User: How can a small protein grip a surface where exposed hydrophobic side chains sit beside a charged arginine? The target is coenzyme PQQ synthesis protein D (PqqD) from Sharpea azabuensis, and the design is an 86-residue minibinder.

Target sequence: MHFIIHKGIVLTKVSNVNLLVATREAWDDCPYVIFLSPIEATFWHFIENGVEQEEIYKEIESNQKKDVLKSLYHLFIKKMKENGYIIGEED

Starting binder: MKLPRKVKKELKKIFKALEGMDREEAIKFLFDFLKKVEEGKVEVPLTEEEKETLKKYIIIMIAFLELDDPEWQKERLDYLKKKVSQ

The two are predicted to dock like this:
Amino acid sequence: MHFIIHKGIVLTKVSNVNLLVATREAWDDCPYVIFLSPIEATFWHFIENGVEQEEIYKEIESNQKKDVLKSLYHLFIKKMKENGYIIGEED
Amino acid sequence: MKLPRKVKKELKKIFKALEGMDREEAIKFLFDFLKKVEEGKVEVPLTEEEKETLKKYIIIMIAFLELDDPEWQKERLDYLKKKVSQ
Repeated sequence: MHFIIHKGIVLTKVSNVNLLVATREAWDDCPYVIFLSPIEATFWHFIENGVEQEEIYKEIESNQKKDVLKSLYHLFIKKMKENGYIIGEED
Repeated sequence: MKLPRKVKKELKKIFKALEGMDREEAIKFLFDFLKKVEEGKVEVPLTEEEKETLKKYIIIMIAFLELDDPEWQKERLDYLKKKVSQ
């Protein structure tokens, strides 16, 4: 299972700051800009490349801070869905 | 979020300076200005909070310009311009 992202969302980096930008195809449905932390940018990078949720959780589970990372990932997914940046799931 | 008066004033100066610049000139100007803010070389003394707010807006402007879509760029920059004027 992997998440489906809204068409037209671009992850960009300006002066070491990560942000998601809603371009023409997304600007009516999504906030124009969301700032991301470095870990949130890593999560987005996995999702935009179609990485399966099982593989993302496997990476999290292999980390010493797995409980913190798992919570951060769940909050990140919730935030992306609430803002319309993630629009579905696919097997 | 309500912009501090000093930040609003600096952003208005930036918008005026961007008039007559093409996309590449504007991006270069904004990166140069961002560097001045980071180094504390801006004329007006700013608190850390004011500095961070100003940097965020400059970063947003750069991001809007780096996406090569002229209609979107104009609309988003006009949106920011209106927000700063409030």

Model: It has to cover the greasy groups while leaving the charge access to water or a partner. Here, binder helix 3 lies across target Val14, Val17, Leu19, Val21, Val33 and Phe35, mostly strand residues, and helix 2 also reaches target Val14. Helix 4 meets the region around target Arg24 and Trp27. All structures and binding outcomes here are computed, with no measurement to confirm them.

User: The first round makes Lys56Leu in helix 3 and Asp69Gly in the following loop. The lysine rests on target Phe35, and the aspartate forms a salt bridge with target Arg24. In which direction does this push binding?

Model: Downward, by prediction, so the starting design remains the incumbent, the best so far. Leu56 still meets target Phe35, but the bridge disappears and binder Trp72 loses target Thr23 and Trp27. A flexible, uncharged loop residue may anchor helix 4 less well.

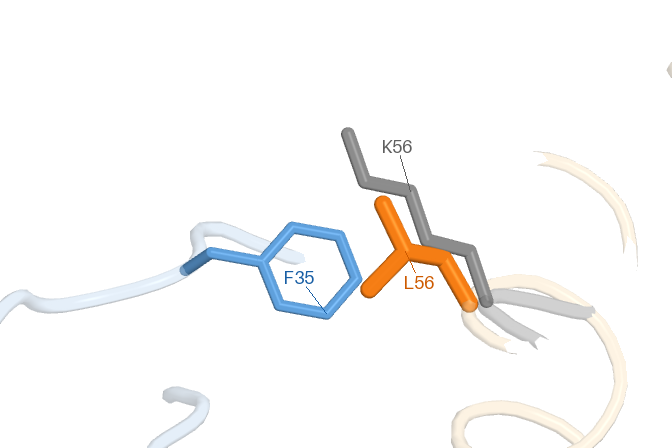
Lys56Leu beside target Phe35, with the old side chain gray, the new one orange and target residues blue. These views use one predicted model apiece and draw its polar contacts as dashes; the text counts only contacts that most of the models share.

User: Ile62Val and Leu67Ala shorten helix 3 residues touching target Val14 and Val21, respectively. How is recognition affected?

Model: Predicted recognition suffers badly, and no reliable bound arrangement emerges. Both changes remove hydrocarbon, plausibly leaving too little to cover the strands.

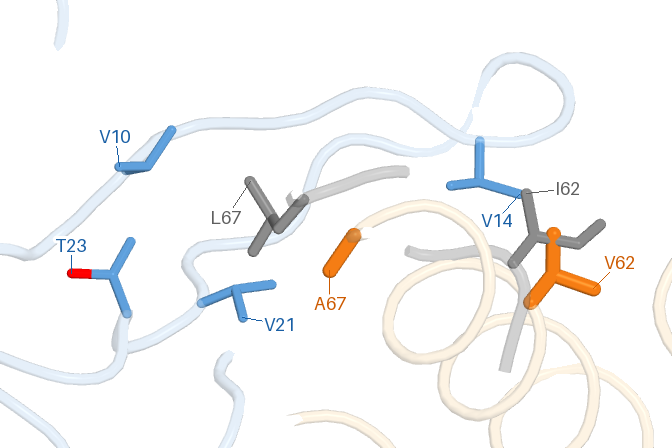
Leu67Ala and Ile62Val with target Val10, Val14, Val21 and Thr23.

User: What's the verdict on Phe31Tyr with Trp72Phe? Phe31, in helix 2, touches target Val14, while Trp72, in helix 4, spans target Val21 through Arg24 and Trp27.

Model: Favorable: stronger predicted binding, and both changes enter the incumbent. Tyr31 keeps its partner, and Phe72 covers target Thr23, Arg24 and Trp27. Binder Ala63 gains target Leu19 and Tyr79 hydrogen-bonds to the backbone of target Pro31, although Asp69 loses its bridge. The smaller ring may let the helices settle differently, but neither change is tested alone.

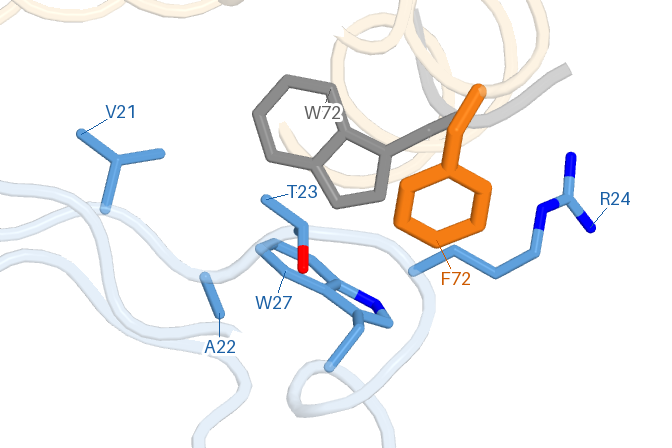
Trp72Phe with target Val21, Ala22, Thr23, Arg24 and Trp27.

User: In helix 4, Arg76 and Tyr79 now both lean on target Trp27. Do Arg76Leu and Tyr79Val improve binding, or are they a liability?

Model: They improve modelled binding, and both carry forward. Leu76 stays against target Trp27, Val79 makes no lasting contact, and Asp69 regains its bridge. Leucine may suit the indole ring while removing a positive charge from the neighborhood of target Arg24.

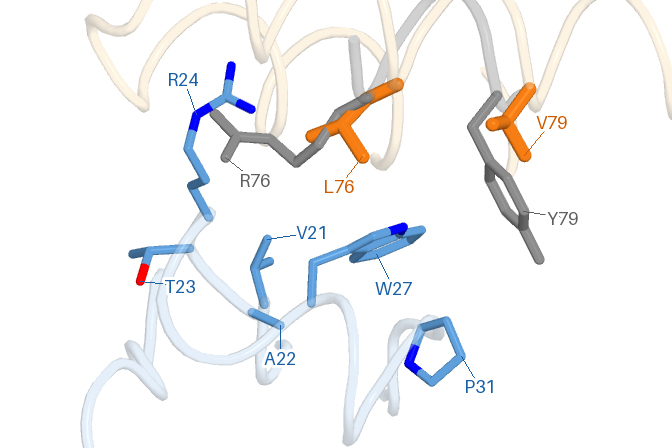
Arg76Leu and Tyr79Val with target residues including Arg24, Trp27 and Pro31.

User: Which way do Phe72Arg and Leu76Tyr push binding? Both old residues touch target Trp27, and Phe72 also meets target Thr23 and Arg24.

Model: Sharply downward, in the prediction. Tyr76 retains target Trp27, but Arg72 sits close to target Arg24 and the Asp69 bridge breaks. Repulsion between the arginines is a likely contributor.

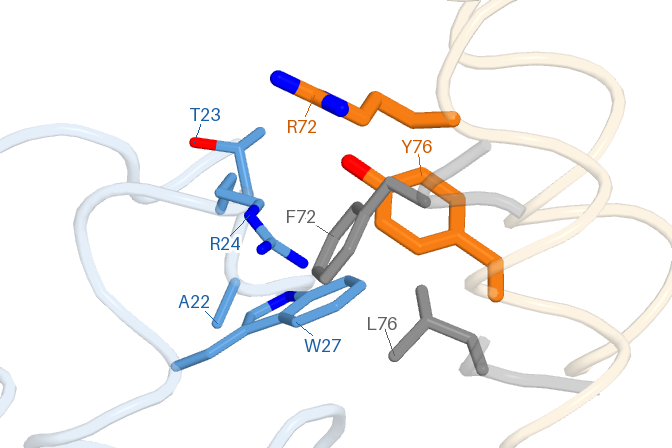
Phe72Arg and Leu76Tyr with target Ala22, Thr23, Arg24 and Trp27.

User: In helix 4, Glu71 grazes target Arg24, Glu75 forms a salt bridge with it, and Leu76 touches target Trp27. What do Glu71Val, Glu75Ala and Leu76Arg do to recognition?

Model: It is expected to suffer greatly. Ala75 and Arg76 both touch target Trp27, but the bridge from position 75 is gone. Removing two acids and adding a base probably makes this helix a poor neighbor for target Arg24.

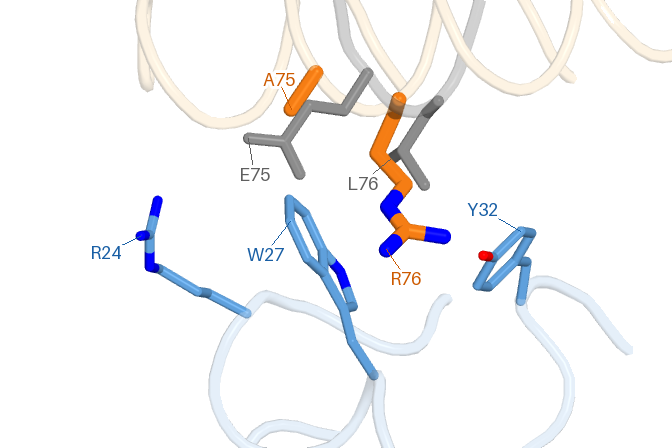
Leu76Arg and Glu75Ala with target Arg24, Trp27 and Tyr32.

User: What's the verdict on Lys56Trp and Ala63Val, at the helix 3 contacts with target Phe35 and Leu19?

Model: Unfavorable: far weaker predicted binding, without a trustworthy docked structure. Branched valine may crowd a space that fits alanine, though the bulky tryptophan could also be responsible.

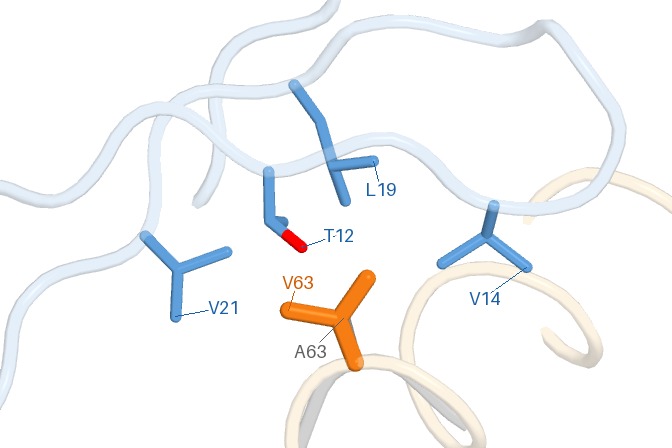
Ala63Val, laid onto the earlier design's pose, with target Thr12, Val14, Leu19 and Val21.

User: Tyr31Lys and Phe72Arg replace the rings on target Val14 and on target Thr23, Arg24 and Trp27. Improvement or liability?

Model: A serious liability, as computed. Lys31 lets go of target Val14. Arg72 keeps the ring's neighbors but brings like charge to target Arg24, which loses its bridge to binder Glu75. Lost packing and repulsion may both matter.

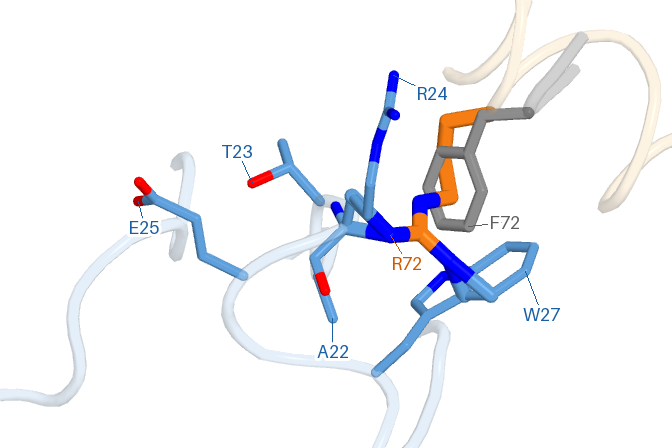
Phe72Arg with target Ala22, Thr23, Arg24, Glu25 and Trp27.

User: Where do Met1Gly, Glu66Lys and Leu76Ile push binding? Met1 has no stable target contact, Glu66 in helix 3 brushes target Thr12 and Val14, and Leu76 meets target Trp27.

Model: Upward, by prediction, and all three join the incumbent. Lys66 hydrogen-bonds to the backbone of target Lys13, Ile76 keeps target Trp27, and Gly1 stays uninvolved. Binder Phe64 gains target Trp27, and Leu67 gains target Thr23. Lysine can donate a hydrogen bond to a backbone carbonyl, which glutamate cannot, so that may help alongside the added packing.

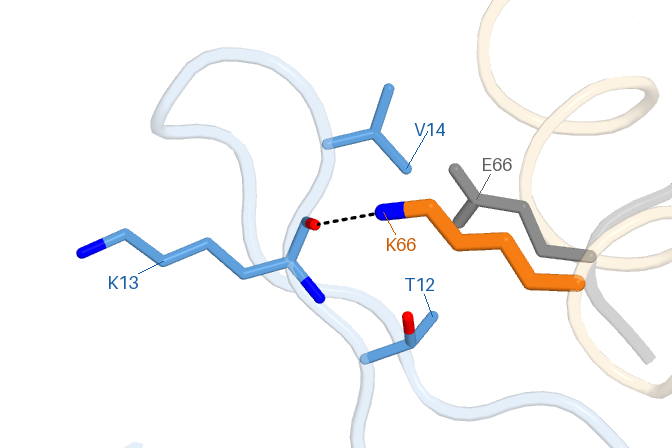
Glu66Lys with target Thr12, Lys13 and Val14.

User: Lys66Glu and Ile76Arg put the starting residues back at those contacts with target Lys13 and Trp27. How does recognition respond?

Model: Modelled recognition suffers severely. Arg76 still reaches target Trp27, but the backbone bond and the added Phe64 and Leu67 contacts vanish. This fits a preference for a donor at 66 and hydrocarbon at 76, without separating the two.

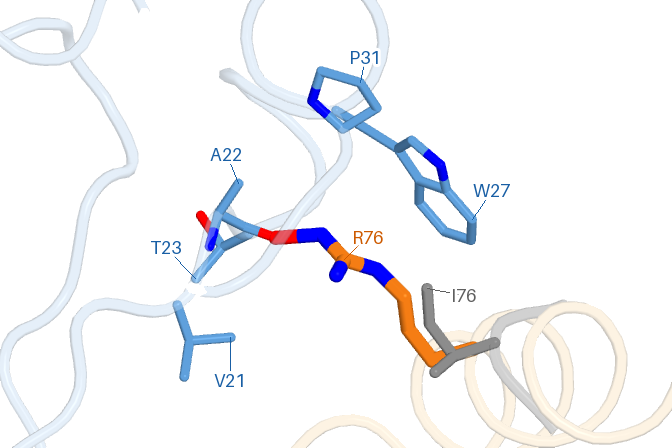
Ile76Arg with target Val21, Ala22, Thr23, Trp27 and Pro31.

User: Phe64, in helix 3, contacts target Val21, Trp27 and Val33, while Phe72 covers target Thr23, Arg24 and Trp27. What's the verdict on Phe64Leu with Phe72Met?

Model: Unfavorable: much weaker computed binding. Leu64 only skims target Val21, and Met72 loses target Arg24. Both replacements are hydrophobic, which suggests that the reach and flat shape of a ring matter at one or both positions.

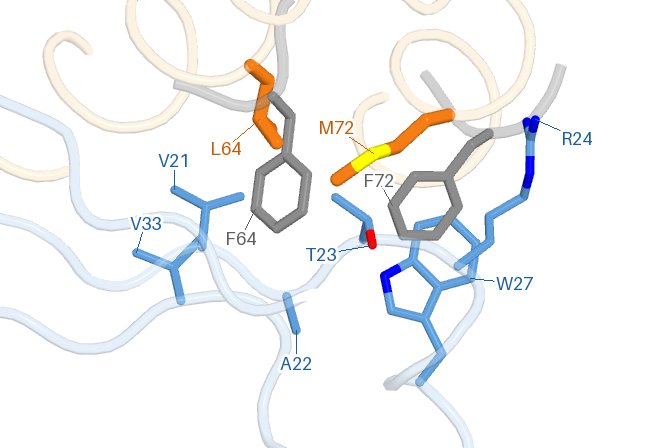
Phe72Met and Phe64Leu with target residues including Val21, Arg24, Trp27 and Val33.

User: Do Val44Glu, Ala63Glu and Ile76Tyr help or hinder? Val44 is a loop residue with no regular target partner, while the others touch target Leu19 and Trp27.

Model: They are a major predicted liability, and the binder finds no convincing placement. Burying a carboxylate against target Leu19 could be costly, but there are no dependable contacts to confirm that.

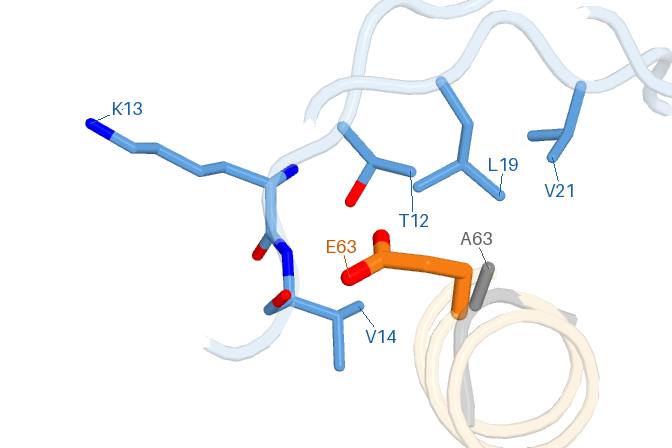
Ala63Glu, laid onto the earlier design's pose, with target residues including Val14, Leu19 and Val21.

User: Tyr31 touches target Val14, Ala63 touches target Leu19, and Ile59 in helix 3 touches both, plus target Val17 and Phe35. In which direction do Tyr31Ile, Ile59Met and Ala63Tyr move binding?

Model: Steeply downward, by prediction, with no well-defined complex. Tyrosine may be too large for position 63, although reshaping three contacts together obscures the cause.

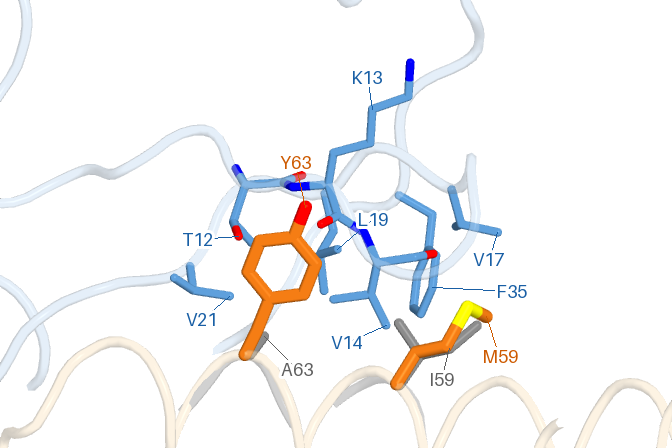
Ile59Met and Ala63Tyr, laid onto the earlier design's pose, with target residues including Val14, Val17, Leu19 and Phe35.

User: Leu34, in helix 2, lightly brushes target Val14 and Ser15, and Ile76 rests on target Trp27. How do Leu34Phe and Ile76Thr affect recognition?

Model: It is predicted to suffer. Phe34 settles against target Ser15 and Thr76 keeps its partner, but binder Leu67 loses target Val21. The smaller, more polar threonine may cover the indole less well.

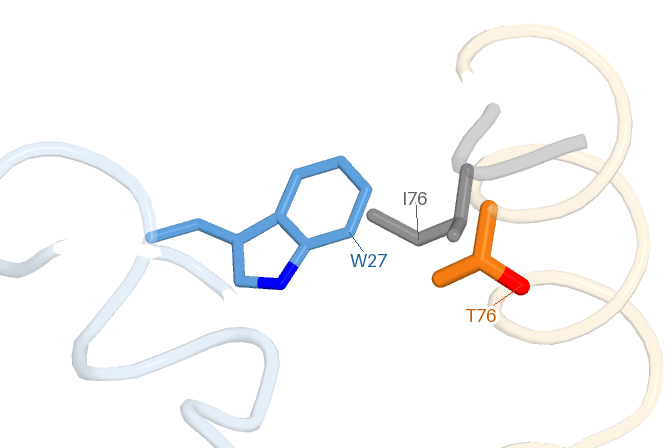
Ile76Thr with target Trp27.

User: What's the verdict on Lys56Leu, at the contact with target Phe35, together with Phe72Lys, at target Thr23, Arg24 and Trp27?

Model: Strongly unfavorable for expected binding, and the binder's position becomes uncertain. Trading a ring for a positive charge beside target Arg24 is a plausible cause.

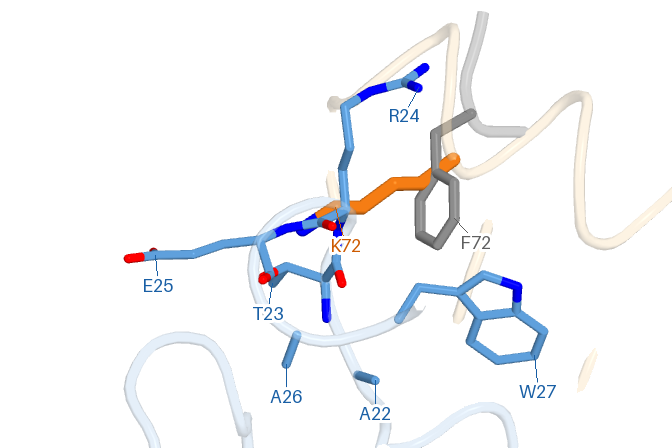
Phe72Lys, laid onto the earlier design's pose, with target residues including Thr23, Arg24 and Trp27.

User: Ile60Thr alters the helix 3 contact with target Val33 and Phe35, and Phe72Arg replaces that same ring beside target Arg24. Is this an improvement or a liability?

Model: A large liability, as modelled. Thr60 loses target Phe35, and although Arg72 keeps the ring's partners, the Asp69 bridge breaks. Thinner hydrophobic coverage and disturbed charge pairing probably combine.

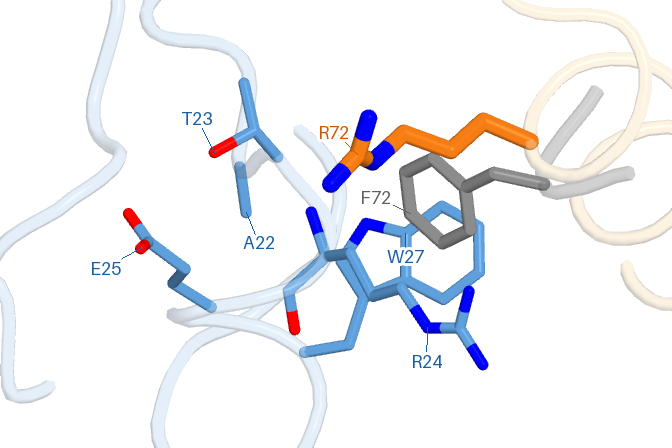
Phe72Arg with target Ala22, Thr23, Arg24, Glu25 and Trp27.

User: Which way does binding go with Lys56Gln and Phe64His? The lysine meets target Phe35, and the ring meets target Val21, Trp27 and Val33.

Model: Far downward, in the computation. Gln56 holds its contact, but His64 retains only target Val21, and binder Ile59, Ala63 and Leu67 each lose some packing. The smaller, polar ring seems a poor match for this greasy patch.

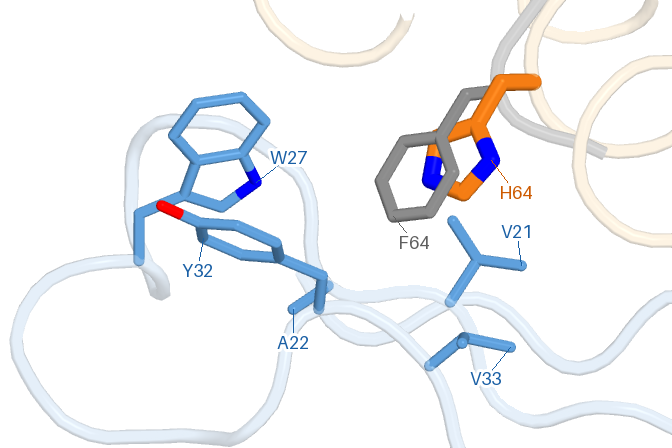
Phe64His with target Val21, Ala22, Trp27, Tyr32 and Val33.

User: How does recognition fare with Lys56Tyr, at target Phe35, and Leu67Glu, where leucine covers target Val21 and Thr23?

Model: Predicted recognition suffers. Tyr56 stays on target Phe35, while Glu67 keeps only target Thr23. A carboxylate presumably tolerates the polar threonine better than the valine.

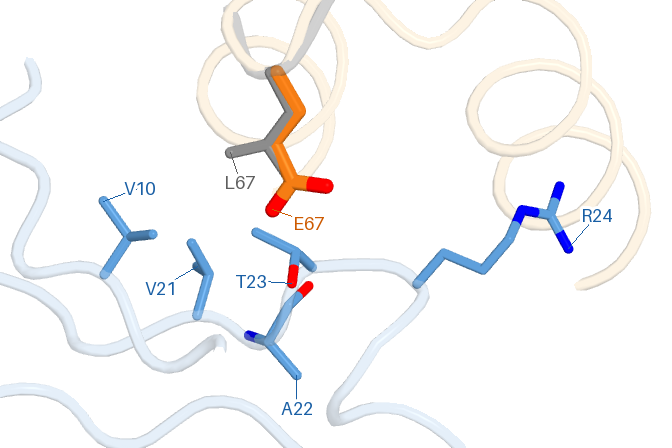
Leu67Glu with target Val10, Val21, Ala22, Thr23 and Arg24.

User: What's the verdict on Ala63Glu and Leu67Gly, which replace the contacts with target Leu19 and with target Val21 and Thr23?

Model: Unfavorable: far weaker predicted binding, with no credible bound geometry. Charge against a hydrophobic strand may hurt, and glycine both removes packing and tends to loosen helices.

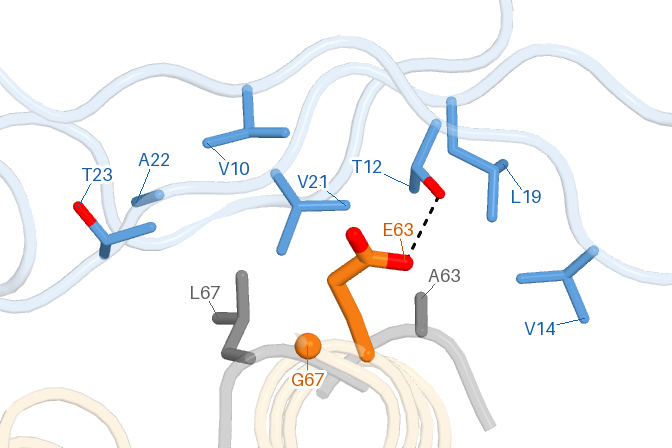
Ala63Glu and Leu67Gly with target residues including Val14, Leu19, Val21 and Thr23.

User: Where does that leave the design?

Model: The best overall is the incumbent from round nine, predicted to bind far better than the start and with a confidently modelled interface. Relative to the start, it carries Met1Gly, Phe31Tyr, Glu66Lys, Trp72Phe, Arg76Ile and Tyr79Val.

Final binder: GKLPRKVKKELKKIFKALEGMDREEAIKFLYDFLKKVEEGKVEVPLTEEEKETLKKYIIIMIAFLKLDDPEFQKEILDVLKKKVSQ

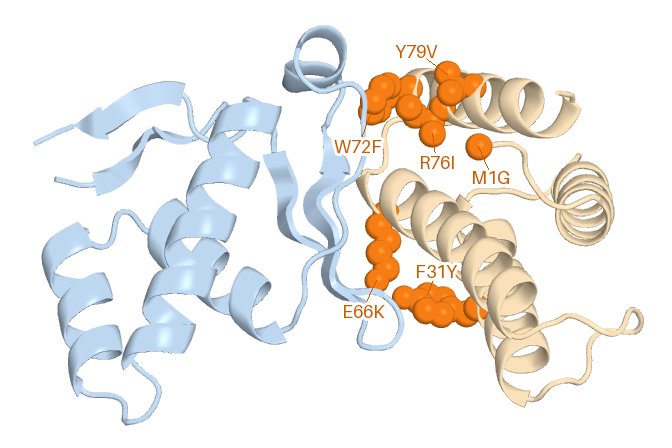
The whole final complex, with the target pale blue, the binder pale orange and side chains that differ from the start as orange spheres.

User: What does this target want from a binder?

Model: The predictions favor a hydrophobic face on helix 3, though the grouped changes make each position's preference an inference. Ile59, Ile60, Ile62 and Leu67 cover the target's strands and adjoining loops, small Ala63 fits against target Leu19, and aromatic Phe64 spans target Val21, Trp27 and Val33. Around them, Tyr31 covers target Val14, Lys56 lies on target Phe35, and Lys66 offers a hydrogen bond to the backbone of target Lys13.

On helix 4, they favor phenylalanine at 72 and an aliphatic residue at 76 against target Trp27, with Glu75 and the loop's Asp69 pairing with target Arg24. They disfavor positive charge at 72, arginine at 76, larger residues at 63, loss of those acids, and smaller or more polar replacements on the hydrophobic face.